A helical minibinder against an SMI1/KNR4 family protein

A tryptophan at the very end of the chain marks one edge of this site on an SMI1/KNR4 family (SUKH-1) protein from Selenomonas ruminantium. The rest of the site mixes aromatic rings with many acidic side chains. All structures and binding effects described here are computed, not measured.

Target sequence: MTIEQYMDELKIEKKDHNIIFEYPIPDELKRFLKKYEDTELPFGEIFDYGTIKKMSQRPPFNNEWFVFGKDKYFSYWVCKVDATKEEKVYTTWDHEMDECVGEAVCSDLLEFLTSCELDYDDFEDTVTTYTAILYNKASLSTLALINNILGLQISPKELLEKSKRCPNILGTVSHKTMKKAEDETYRFIKQYVKFNKRDW

The starting binder has 82 residues: MTKEEKIEQNRAYRLVMYFSSLIMKKYLRENPEYIGQPELLLSMIISALRIFIKEKNLIVTEEKIQRAAVAVYNEVIAAARQ

The binder meets the target mainly through helix 1, supported by helices 3 and 4. Each variant is made from, and compared with, the best design so far, called the parent. Target residues are labelled as such, and all others belong to the binder.

The variant R11K, F19Q, E75S ranks far worse. In the parent, R11 pairs with target D119 and D122, F19 rests on target W200, and E75 only brushes target F74. The variant cannot be placed reliably, so the responsible swap is unclear.

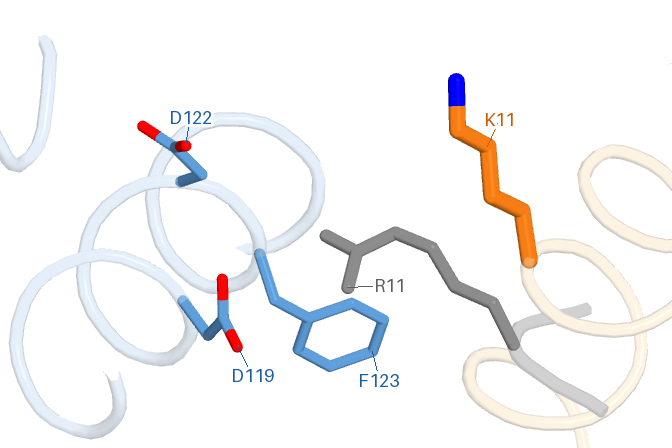
R11K near target D119, D122 and F123, with the old side chain gray, the new one orange and target residues blue. Each close-up shows one of several predicted models, with close polar atoms joined by dashes; the text counts only contacts that most of the models share.

Y13R, in helix 1, is predicted to boost binding and is carried forward. The tyrosine lies against target E96, whereas arginine forms a salt bridge with target D94 and leans on target M97. A long, positive side chain plausibly suits this acidic loop.

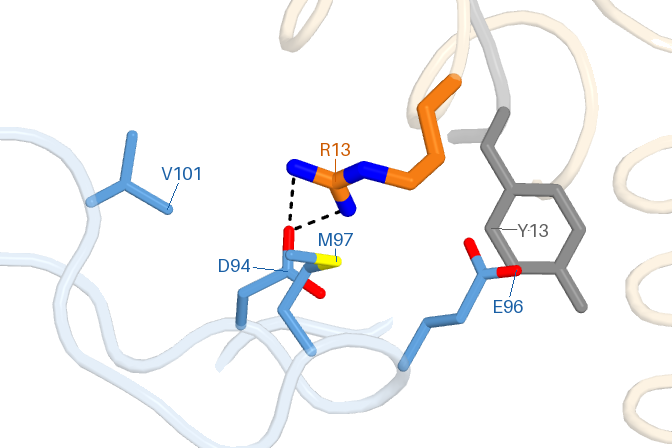
Y13R with target D94, E96, M97 and V101.

R13L comes out behind in the prediction, so arginine stays. Leucine cannot pair with target D94 and only grazes target E96 and M97, suggesting that charge and reach matter more here than hydrophobicity.

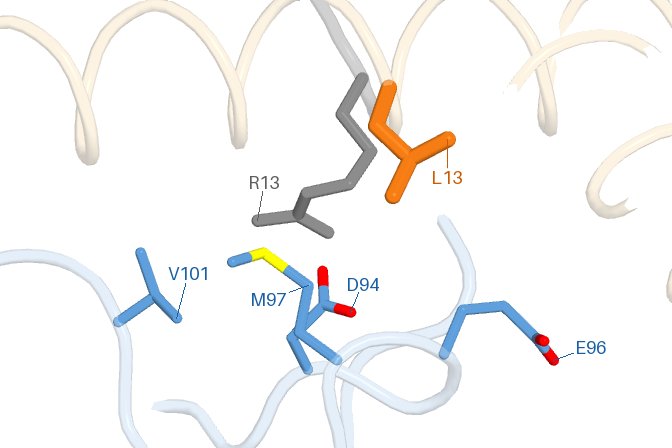
R13L with target D94, E96, M97 and V101.

E55W, in helix 3, makes a much poorer predicted binder. A salt bridge to target R198 gives way to packing against target W200, while I51 loses that same ring and K26 loses its pairing with target D199. The bulky indole seems a poor trade for the charge pairs at the target's tail.

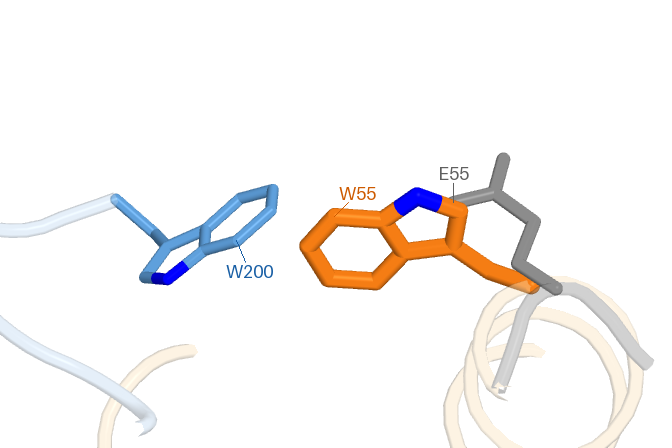
E55W beside target W200, with the old binder laid onto the new pose.

Together, F19M, L22D and R67Y rank far worse. The parent's F19 and L22 cover target V127, and R67 pairs with target E96. No dependable pose emerges for the variant. Aspartate beside a nonpolar patch is probably costly, but its effect is not isolated.

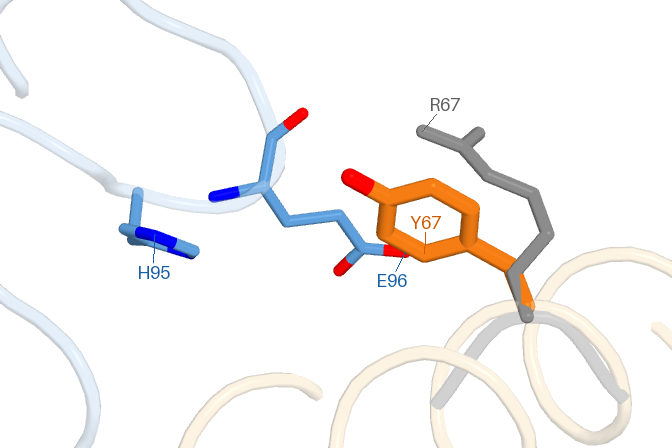
R67Y near target H95 and E96, with the variant laid onto the earlier design's pose.

R14Q, L15V and E55Q are predicted to diminish binding sharply. The swaps remove the charges that pair R14 with target D71 and D119 and E55 with target R198, and shorten a leucine lying on target F123 and T126. The new complex is too uncertain to interpret.

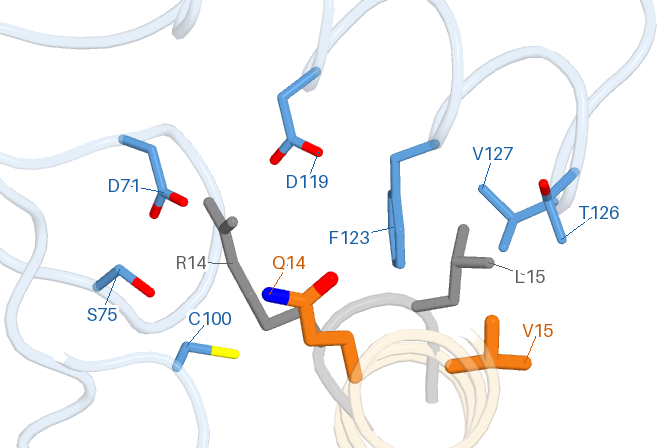
R14Q and L15V with target D71, D119, F123 and T126.

F19I with K56D falls far behind in the prediction. Isoleucine still meets target V127 and W200, but aspartate loses the lysine's hydrogen bonds to target T129 and the backbone of target T126, and finds no lasting partner. Either that loss or the missing aromatic ring could be responsible.

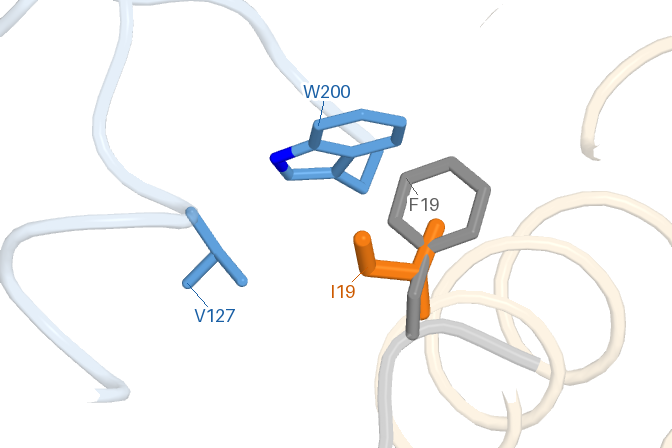
F19I with target V127 and W200.

Y18K, S43K and N57G give a better predicted binder, and all three enter the parent. Y18 lies across several residues and hydrogen-bonds to target E124. Lysine keeps the contacts with target Y73 and F123 and adds a salt bridge to target D119. The pose shifts, bringing S21 and K25 to target Y73 and L22 to target F123. Positions 43 and 57 make no stable contact before or after, so K18 is the likeliest contributor, though it is not tested alone.

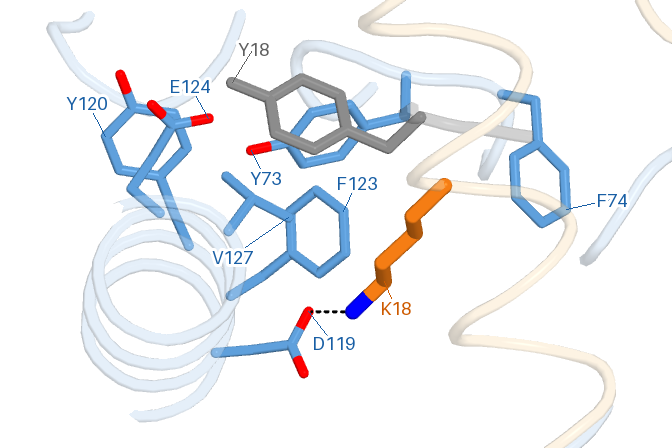
Y18K with target Y73, D119, F123 and E124.

The combination K18Y, F19M, A48L ranks far worse. The restored tyrosine exchanges the salt bridge to target D119 for a hydrogen bond to target E124. Methionine keeps target W200 but loses target V127, and L48 has no consistent contact. The pose moves again, taking S21 off target Y73 and L22 off target F123, which may undo the earlier gain.

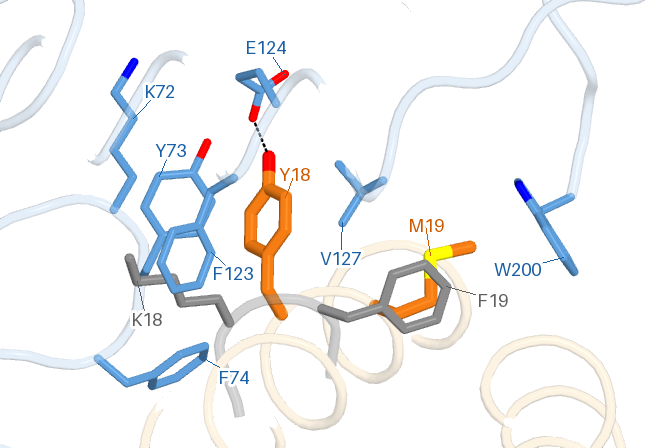
K18Y and F19M with target Y73, E124, V127 and W200.

R11K with V16I is a much poorer predicted binder. Neither position holds a steady contact in this parent, yet the variant has no trustworthy pose. The contacts do not explain the result.

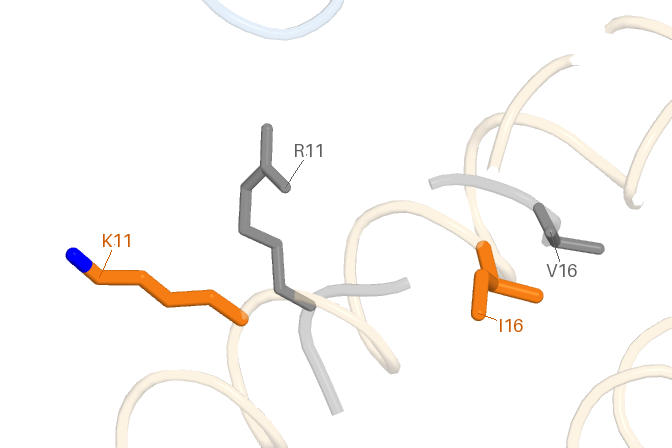
R11K and V16I, with no target residue close enough to be drawn.

S21L and E75M come out far behind in the prediction. Both new side chains reach target F74, but leucine cannot make the serine's hydrogen bond to the backbone of target Y73. K25 also loses that backbone, and R14 loses target D119. The added nonpolar contact apparently does not repay these polar losses.

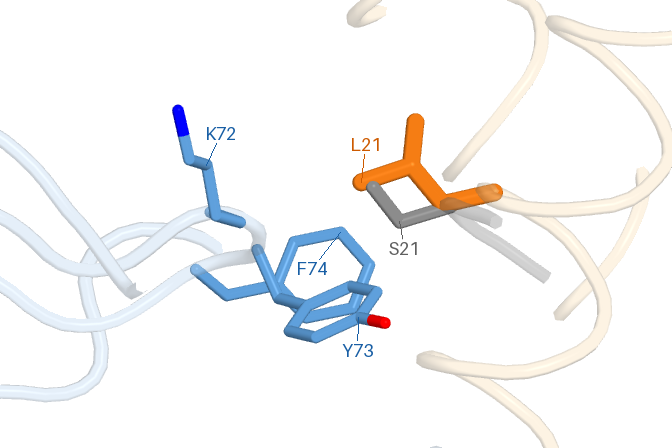
S21L with target K72, Y73 and F74.

N10E with I23V ranks about level with the parent and is not kept. Position 10, previously without a stable partner, now puts a negative charge near target D94, and the shorter valine retains little of the contact with target W200. Both look unfavorable, so these positions may have some tolerance.

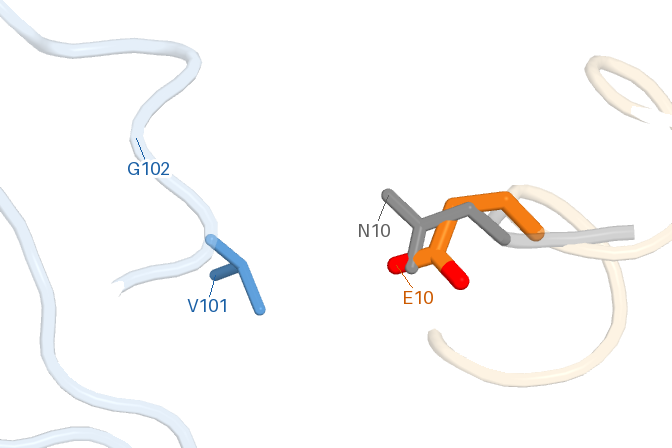
N10E with target V101 and G102.

R14K, I51M and E55T are predicted to diminish binding greatly. Lysine fails to keep the arginine's salt bridge to target D119, and threonine gives up the one to target R198. M51 and T55 both touch target W200, again suggesting that packing there does not replace charge pairing.

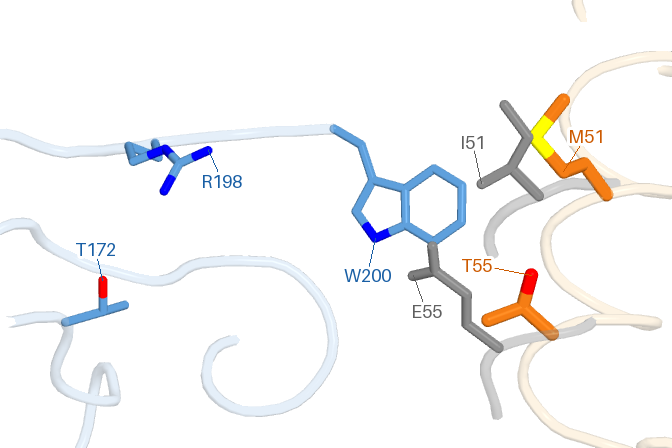
E55T and I51M with target T172, R198 and W200.

With L15V, F19Y and K26T, the design ranks far worse. In the parent, L15 sits on target F123, F19 on target V127 and W200, and K26 pairs with target D199. Less reach, an added hydroxyl and a lost charge could each matter, but the variant's placement is too doubtful to tell.

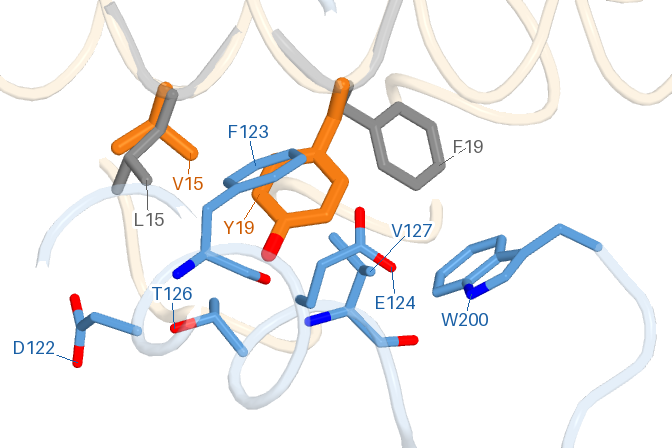
F19Y and L15V near target F123, V127 and W200, with the variant laid onto the earlier design's pose.

E55Q, K56S and A71S yield a far poorer predicted binder. Neutral glutamine loses the salt bridge to target R198, and S56 scarcely reaches target T126. In helix 4, S71 gains a hydrogen bond to the backbone of target H95, seemingly too little to compensate.

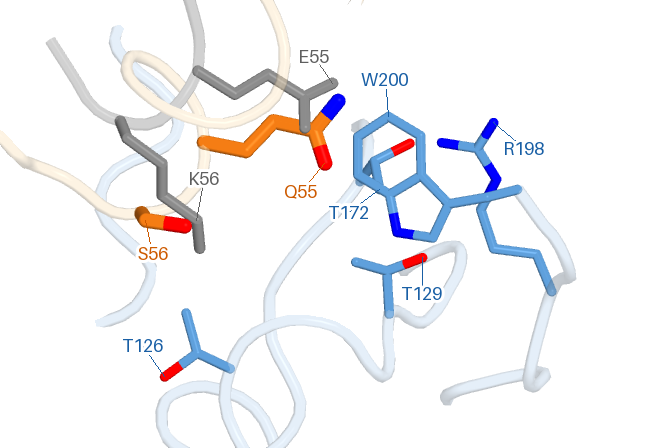
E55Q and K56S with target T126, T129, R198 and W200.

R13H with A48L ranks worse. Histidine settles against target M97, which arginine only skims in this parent, and position 48 stays at the fringe of target W200. The cost may lie elsewhere, since L22 leaves target F123 and K25 loses its hydrogen bond to target Y73.

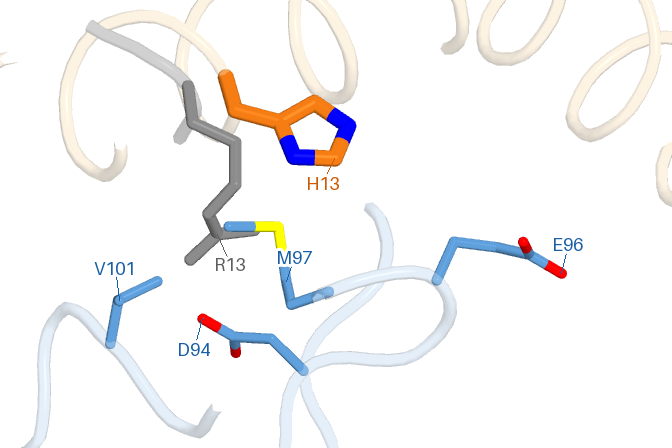
R13H with target D94, E96, M97 and V101.

K25Q and K56N come out ahead in the prediction, and both are kept. Glutamine trades hydrogen bonds to the backbone of target K72 and Y73 for packing against target F74. Asparagine stays against target T126 without the lysine's backbone hydrogen bond. Meanwhile K18 gains a salt bridge to target D71, and E75 a hydrogen bond to target Y76. These indirect gains may explain the result, which cannot be assigned to either swap alone.

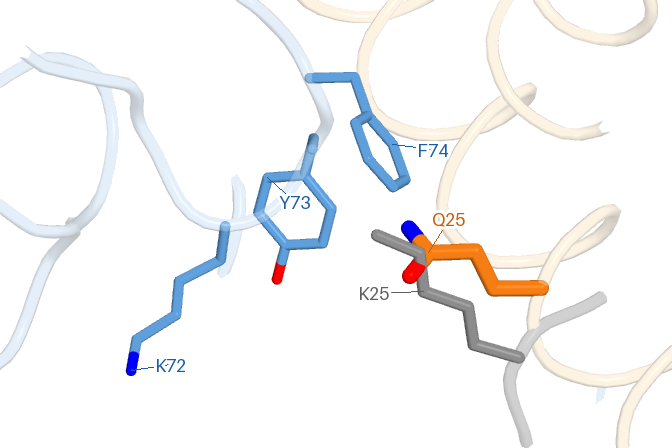
K25Q with target K72, Y73 and F74.

This variant is the best overall. It carries Y13R, Y18K, K25Q, S43K, K56N and N57G, ranks far better than the start, and has a confidently predicted interface.

Final sequence: MTKEEKIEQNRARRLVMKFSSLIMQKYLRENPEYIGQPELLLKMIISALRIFIKENGLIVTEEKIQRAAVAVYNEVIAAARQ

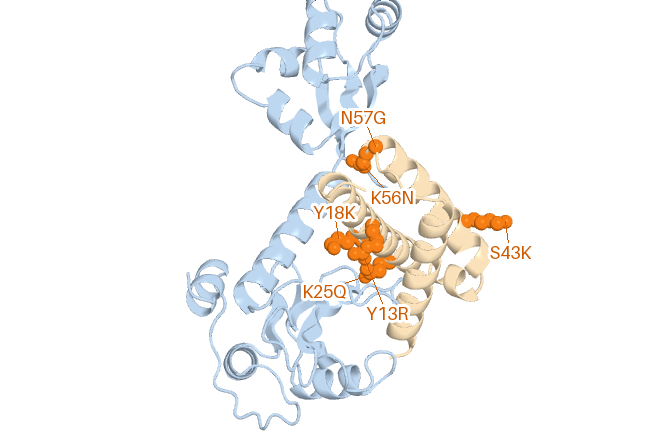
The final complex, with the target pale blue, the binder pale orange and side chains that differ from the start as orange spheres.

The predictions favor a helix 1 that offers positive charges to the target's acids: R11 to target D122, R13 to target D94, R14 to target D119, and K18 to target D71 and D119. Single swaps support arginine at 13, while lysine at 11 or 14 appears only in combinations that rank far worse. Beside these charges, nonpolar L15, F19, L22, I23, I51 and F52 cover the surface formed by target F123, V127 and W200. At the target's tail, the predictions favor glutamate at 55 facing target R198, with K26 pairing with target D199. Neutral polar side chains appear to suit the edges, with S21 and Q25 at target Y73 and F74, and N56 at target T126, while E75 reaches target Y76.

The predictions most consistently disfavor replacing E55 or F19, although F19 is only ever changed alongside other residues. With the same caveat, they argue against shortening L15, placing an acid at 22 or 56, and exchanging the polar S21 and E75 for hydrophobic residues.